Minibinder against phosphoheptose isomerase from Thermomicrobia: mutant log

The binder covered a largely greasy strip of the target, made of two helical stretches and the loop that joins them. Leucine, alanine, valine and phenylalanine side chains dominated the strip, and one end was more polar, with acidic residues and a small glycine-serine turn. The target is phosphoheptose isomerase, an enzyme of bacterial heptose synthesis. The binder was a 65-residue minibinder that laid two helices and their connecting loop across this surface.

Target sequence: MRWTDSPGSPPATADLPGVSVTGKQYHRALTVAIGERRARMDEALAQLGQCAPTLAEVAARVIDVLGSGRKVLVAGNGGSAAEAQHFATELIGRFRREREPYAVVALTADTAALTAIANDYGYQEVFARQVRGLGRRDDLLLLFSTSGESENLVRAASAARQGGLTTVAIVGARPCRLAQQATVTVRVPASEAALVQELHHVVTHLLCEVIEAELARMEATEVVAPPFPLALHGAADKLLEGEG

Starting binder sequence: SKEKERVARELYDAFIKNSDEFFKYAEKYKKSGGIKGRRNFALAKRYLENAITGLTLLTKVLALN

In the starting model, the binder's first helix reached the target's F228, L232, A236 and L239 through V7, E10, L11 and A14. The binder's loop met the target's G67 and S68. Its second helix ran from the target's D64, M218 and E219, past V223, A225 and P226, to F228, H233 and L240. Each mutant below was compared with the parent sequence, meaning the best design up to that point. All structures are predicted, and the binding calls come from interface scores computed on them, not from measurements.

Mutant 1. Flagged: G to S at position 33 with L to R at position 43, probably looser than the parent sequence. G33, in the binder's loop, had paired backbone to backbone with the target's S68; S33 reached that backbone with its side chain instead. On the second helix, L43 had packed against the target's V223 and A225, and R43 kept only V223. R39 also lost its hydrogen bond to the backbone of T221. A charged side chain probably suited this greasy patch less well than leucine, though the pair was not separated. The parent sequence stayed as it was.

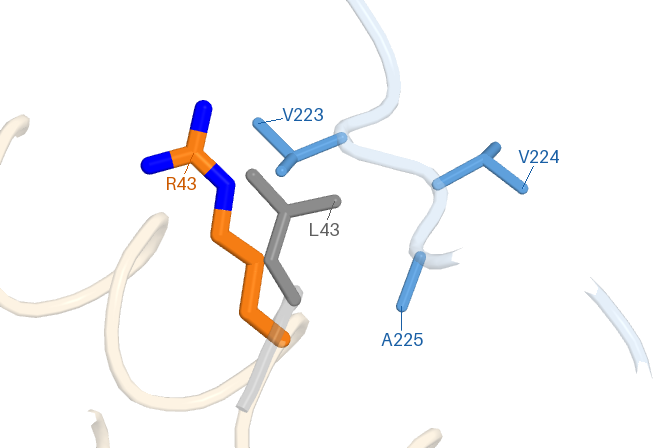
Close-up of L43R with the target's V223, V224 and A225; the old side chain is gray, the new one orange and the target blue. Only one of the repeated predictions is pictured each time, with dashes for its possible hydrogen bonds; the text follows the consensus of the predictions, so the two can differ.

Mutant 2. Introducing G to H at position 34 and R to E at position 39 gave a predicted decline in binding. G34 sat in the binder's loop, lightly touching the target's G67, S68 and G69. R39, on the second helix, hydrogen-bonded through its side chain to the backbone of M218 and T221 and packed on T221 and V223. With both edits in place, neither new side chain could be positioned reliably in the model. The switch from positive to negative charge at 39 may have contributed, but the histidine came with it. The parent sequence was kept.

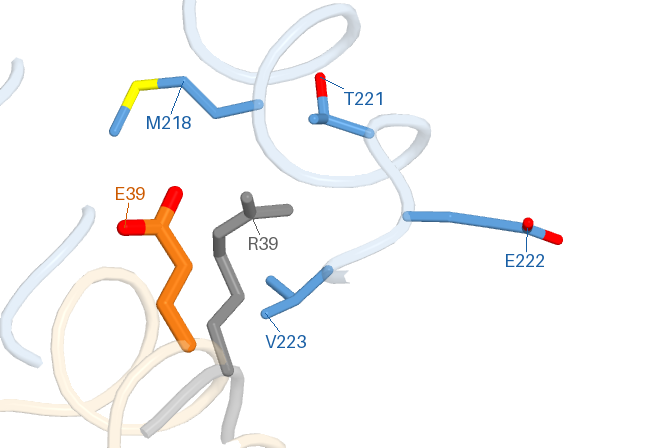
Close-up of R39E with the target's M218, T221, E222 and V223.

Mutant 3. L to I at position 57 was evaluated for its effect on binding to the target, and the computed call was unfavorable. L57 sat late in the second helix, packed among the target's F228, H233 and A236. I57 held on to H233 alone, and A14 on the first helix lost its packing on F228 as well. Isoleucine is just as greasy as leucine, so the likely issue was the shape of the side chain, not its polarity. L57 was retained.

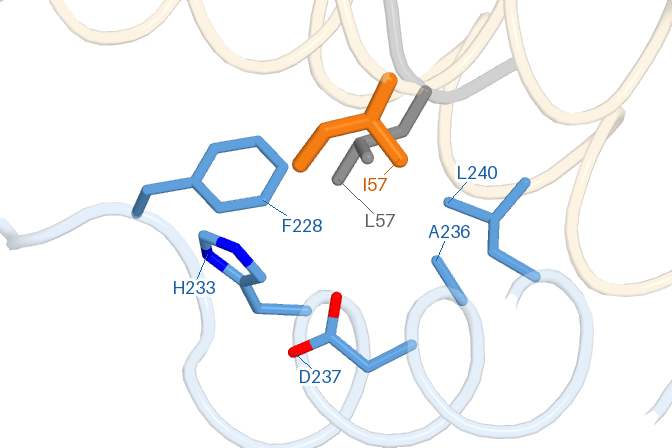
Close-up of L57I with the target's F228, H233, A236, D237 and L240.

Mutant 4. Flagged: G to N at position 34 with K to R at position 36, probably much looser than the parent sequence. G34 brushed the target's glycine-serine turn. K36, at the start of the second helix, made a salt bridge to D64, paired backbone to backbone with G67 and packed on M218. In the mutant, neither N34 nor R36 had a dependable placement. Arginine keeps the positive charge, so charge alone does not account for the drop, and the contacts do not say which edit was responsible. Neither was carried forward.

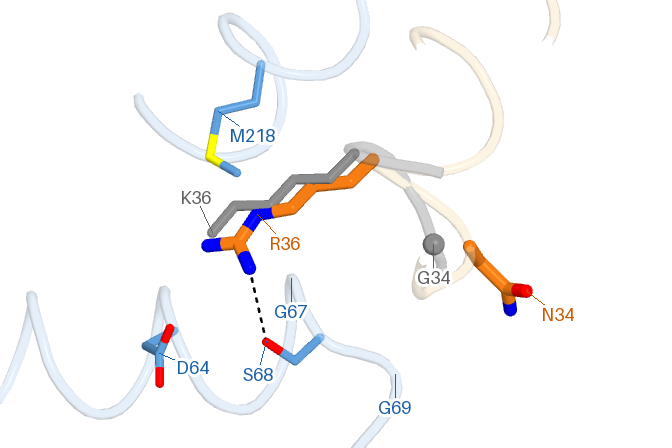
Close-up of K36R and G34N with the target's D64, G67, S68, G69 and M218.

Mutant 5. Introducing R to Q at position 39 and L to K at position 57 gave a predicted decline in binding. Q39 kept its side-chain hydrogen bond to the backbone of M218 and its packing on V223, but lost T221. K57 still packed on H233 and A236 and gained a salt bridge to the target's D237, while giving up F228. A14 lost F228 too. The new salt bridge evidently did not make up for the rest, perhaps because a charged lysine replaced a greasy leucine beside F228. The parent sequence was unchanged.

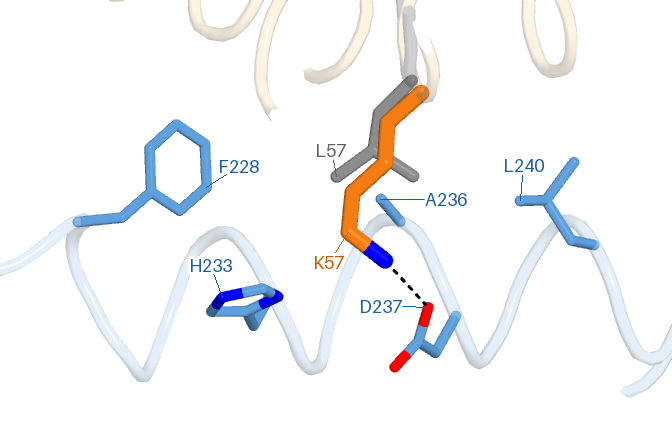
Close-up of L57K with the target's F228, H233, A236, D237 and L240.

Mutant 6. S to T at position 32 was evaluated for its effect on binding to the target, and the computed call was favorable. S32, in the binder's loop, had made only slight contact with the target's S68. T32 packed firmly against it. Threonine keeps serine's hydroxyl and adds a methyl group, and that small gain in size probably accounts for the fuller contact. This was a single edit, so the predicted gain belongs to it. T32 was carried forward into a new parent sequence.

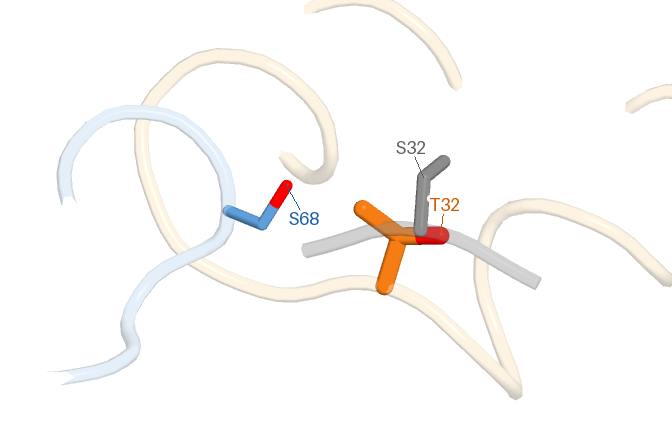
Close-up of S32T with the target's S68.

Mutant 7. Flagged: R to M at position 38, probably looser than the parent sequence. R38, near the start of the second helix, made a salt bridge to the target's E219. M38 settled into no lasting contact with the target. Methionine is uncharged and cannot pair with an acidic residue, which is the likely reason for the decline. R38 stayed.

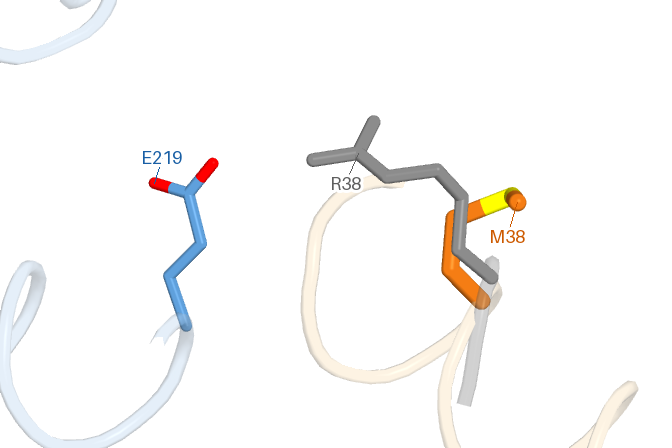
Close-up of R38M with the target's E219.

Mutant 8. Introducing A to E at position 14 and R to Q at position 39 gave a predicted improvement in binding. A14, on the first helix, had packed on the target's F228 alone; the longer E14 lay against F228, P229 and L232. Q39 kept the hydrogen bond to the backbone of M218 and the packing on V223, without R39's bond to T221. A42 lost V223 and V61 lost A236, so the gain came despite some losses. The extra reach of glutamate may have helped, but the edits were not tested apart. Both were carried forward.

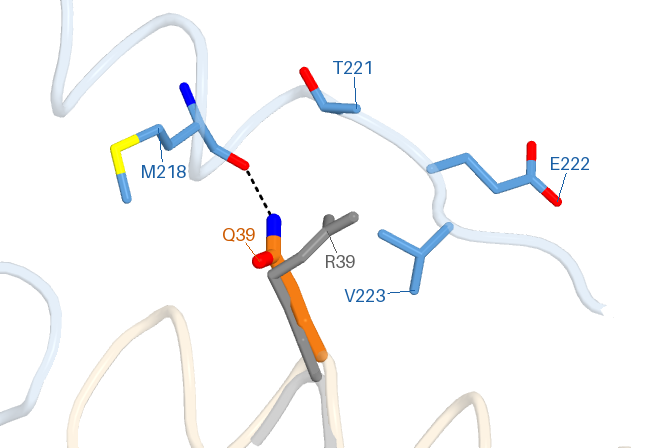
Close-up of R39Q with the target's M218, T221, E222 and V223.

Mutant 9. E to F at position 14 with N to H at position 65 was evaluated for its effect on binding to the target, and the computed call was unfavorable. F14 packed on the same target residues as E14 had: F228, P229 and L232. At the binder's tail, H65 touched E243 as lightly as N65 had. The changes appeared nearby, where L11 and N50 both lost their packing on F228. The bulky aromatic ring may have crowded those neighbors, though the histidine's part is unknown. E14 and N65 were kept.

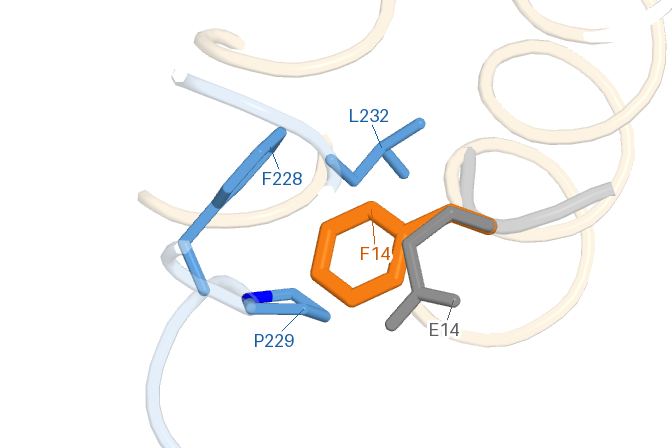
Close-up of E14F with the target's F228, P229 and L232.

Mutant 10. Flagged: E to L at position 3 with Y to L at position 47, probably indistinguishable from the parent sequence. Near the start of the first helix, E3 had only grazed the target's L239, and L3 packed against it. On the second helix, Y47 had packed on A225 and P226, and L47 kept only A225. R46 gained a side-chain hydrogen bond to the backbone of A225. Greasy contact gained at one end and lost at the other may have balanced out. Neither edit was carried forward.

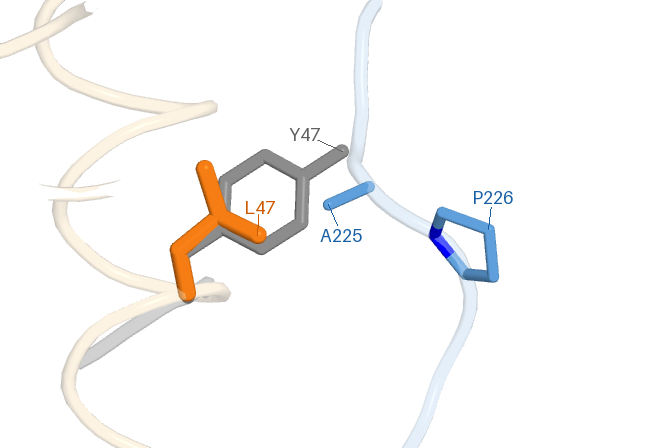
Close-up of Y47L with the target's A225 and P226.

Mutant 11. Introducing K to R at position 4 and L to Y at position 11 gave a large predicted decline in binding. L11, in the middle of the first helix, packed on the target's F228 and L232. Y11 kept both, added A236 and hydrogen-bonded to the backbone of L232 and A236. R4 made only light contact with L239 and E243. Nearby, K60 gained a salt bridge to D237, while V7 and L57 lost A236 and V61 lost L240. On paper much was gained, so the contacts do not explain the size of the drop. The parent sequence stayed.

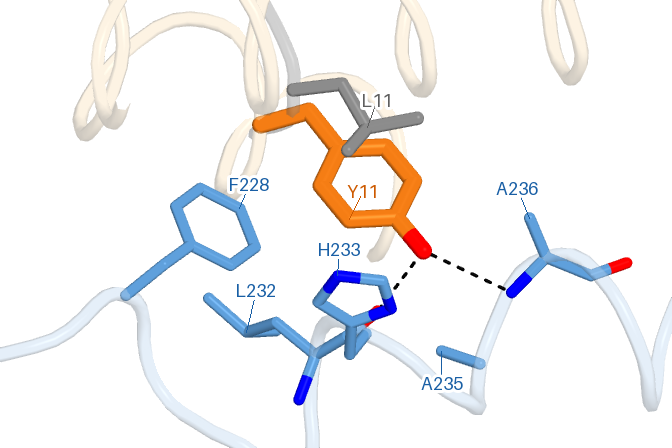
Close-up of L11Y with the target's F228, L232, H233, A235 and A236.

Mutant 12. R to L at position 38 with Y to V at position 47 was evaluated for its effect on binding to the target, and the computed call was unfavorable. L38 lost the salt bridge to E219 and found no stable partner. V47 merely grazed A225, where Y47 had packed on both A225 and P226. Losing a charge partner for E219 is a plausible cause, as is the smaller side chain at 47; the pair leaves the two unresolved. R38 and Y47 were kept.

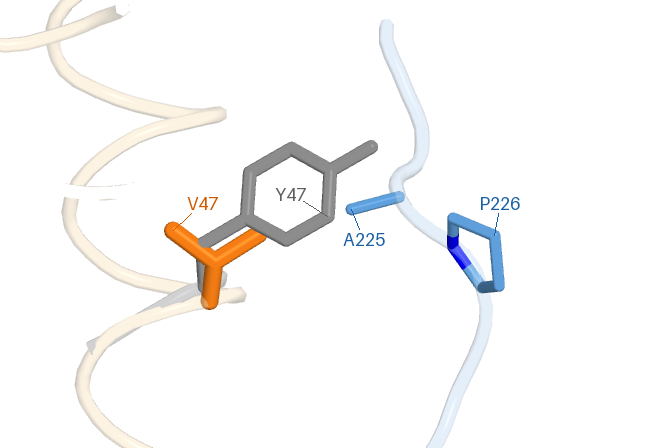
Close-up of Y47V with the target's A225 and P226.

Mutant 13. Flagged: I to A at position 35 with K to R at position 36, probably much looser than the parent sequence. I35, at the start of the second helix, packed on the target's L215, M218 and E219; A35 reached only M218. Its backbone pairing with G67 survived. R36 kept K36's salt bridge to D64, its backbone pairing with G67 and its packing on G67 and M218, losing only S68. The small alanine probably left greasy surface uncovered, though arginine may have played a part. Neither edit was carried forward.

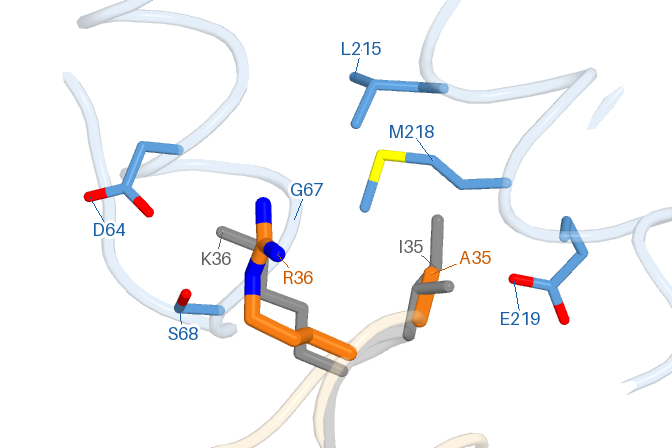
Close-up of K36R and I35A with the target's D64, G67, S68, L215, M218 and E219.

Mutant 14. Introducing L to E at position 57 gave a large predicted decline in binding. L57 packed against the target's F228, H233 and A236. With E57 the model gave no trustworthy placement for the side chain, so its contacts cannot be read. A negative charge probably fits poorly on a mostly greasy patch that also has the acidic D237 close by. L57 was retained.

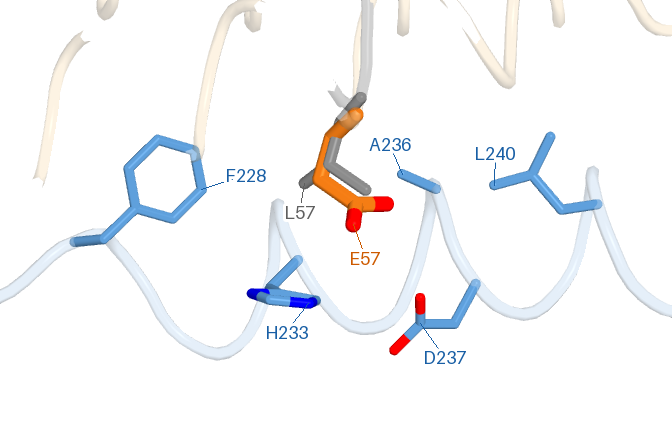
Close-up of L57E, laid onto the earlier design's pose, with the target's F228, H233, A236, D237 and L240.

Mutant 15. L to Y at position 11 with A to I at position 42 was evaluated for its effect on binding to the target, and the computed call was strongly unfavorable. Y11 again packed on F228, L232 and A236 and hydrogen-bonded to the backbone of L232 and A236. On the second helix, I42 packed on V223, which A42 had only brushed. In exchange, L43 lost A225, L57 lost H233 and V7 swapped A236 for A235. The bulkier side chains may have shifted their neighbors, but the contacts alone do not account for so large a drop. The parent sequence was unchanged.

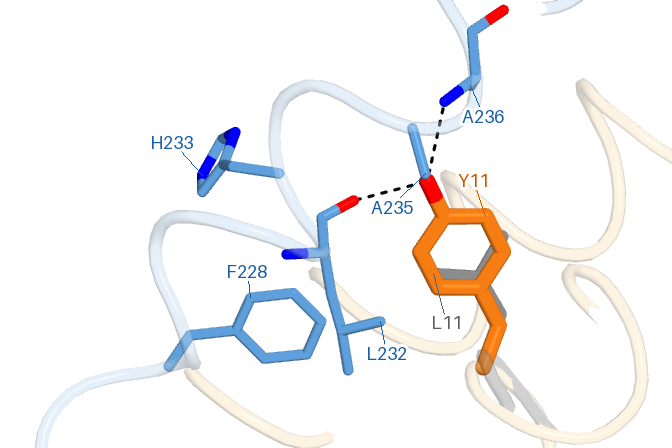
Close-up of L11Y with the target's F228, L232, H233, A235 and A236.

Mutant 16. Flagged: R to Q at position 46 with N to Q at position 50, probably tighter than the parent sequence. Both sit on the second helix, facing the target's loop. R46 had packed on A225; Q46 packed on V224 and A225 and hydrogen-bonded to the backbone of V223 and A225. N50 had bonded to the backbone of P226 and packed on F228; Q50 bonded to the backbone of P226 and F228 and packed on P227 and F228. Uncharged, polar glutamine probably suits a loop with exposed backbone, though the edits' shares are unknown. Both were carried forward.

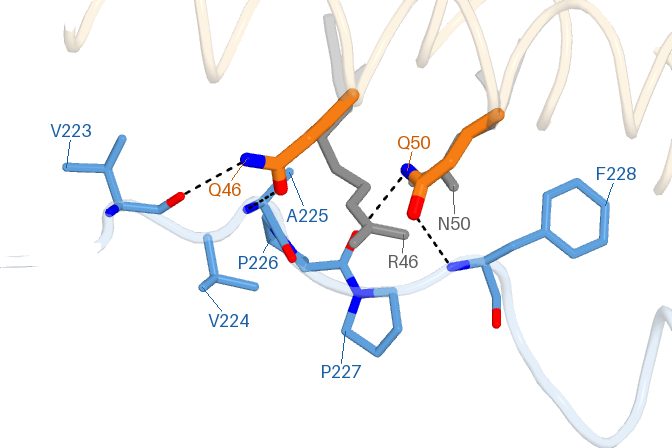
Close-up of N50Q and R46Q with the target's V223, V224, A225, P226, P227 and F228.

Mutant 17. Introducing K to D at position 4 and Q to E at position 46 gave a large predicted decline in binding. D4 touched L239 as faintly as K4 had. E46 kept a side-chain hydrogen bond to the backbone of A225, but lost the one to V223 and the packing on V224 and A225. The negative charge at 46 probably fitted this loop less well than neutral glutamine, although the charge reversal at 4 could also have mattered. Q46 and K4 were kept.

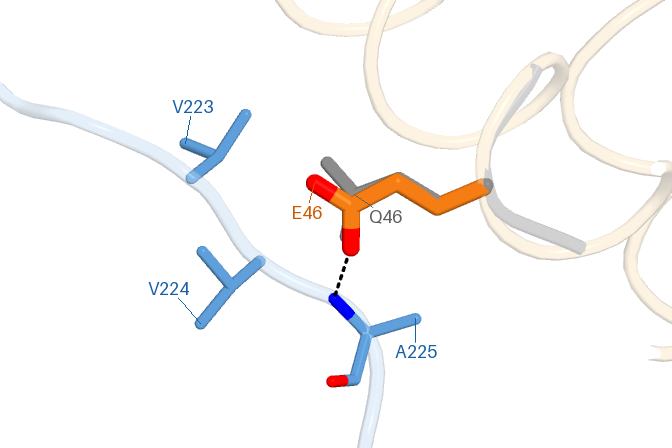
Close-up of Q46E with the target's V223, V224 and A225.

Mutant 18. L to T at position 11 was evaluated for its effect on binding to the target, and the computed call was unfavorable. L11 packed on F228 and L232, whereas T11 only skimmed L232. V61, on the second helix, also lost L240. Threonine is smaller and more polar than leucine, so it probably covered this greasy surface less well. L11 stayed.

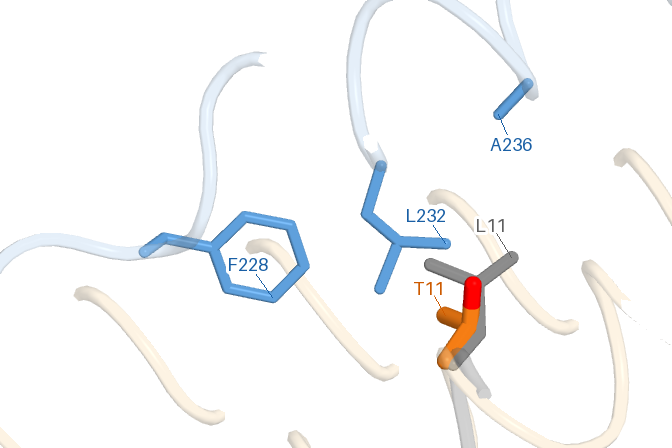
Close-up of L11T with the target's F228, L232 and A236.

The best design overall was therefore the parent sequence left by mutant 16. It carried S32T, A14E, R39Q, R46Q and N50Q, and was predicted to bind far better than the starting design.

Final binder sequence: SKEKERVARELYDEFIKNSDEFFKYAEKYKKTGGIKGRQNFALAKQYLEQAITGLTLLTKVLALN

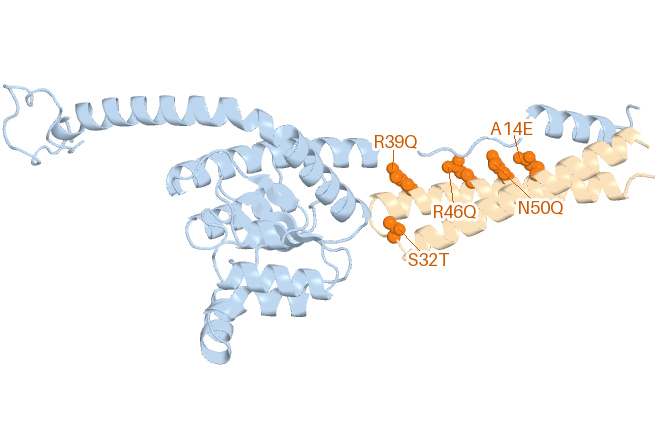
The whole final complex, with the target in pale blue, the binder in pale orange and the side chains that differ from the start as orange spheres.

What this target wants from a binder, as far as the predictions go, is a greasy core with polar side chains placed around it. Leucine was favored at position 57, against the target's F228, H233 and A236: isoleucine and glutamate each lost ground alone, and lysine did so alongside R39Q. Leucine was also favored at 11, against F228 and L232. Threonine lost alone there, and tyrosine lost heavily in two different pairs despite its added contacts. Position 35 probably needs a large greasy side chain, and 43 probably a greasy one, but both were tested only in pairs.

At the polar end, the predictions favored arginine at 38 to pair with E219, since methionine lost on its own. K36 pairs with D64; arginine there kept that bridge in one losing pair, so its own effect is unresolved. Threonine at 32 was the one gain traced to a single edit. Changes to the glycines at 33 and 34 appeared only in losing pairs, which is a reason for caution, not proof.

Along the target's loop from V223 to F228, the predictions favored glutamine at 46 and 50, introduced together, to reach exposed backbone. Glutamine at 39 was part of one losing pair and one winning pair, so it looks acceptable, not clearly helpful. Glutamate at 14 came in with that winning pair. Tyrosine at 47 is a reasonable default, although leucine there, paired with E3L, made no difference.

The main things to avoid are charge in the greasy patch around 57 and, more tentatively, negative charge at 39 and 46. Extra contacts should not be trusted by themselves: tyrosine at 11 gained several and its mutants were still predicted to bind much worse.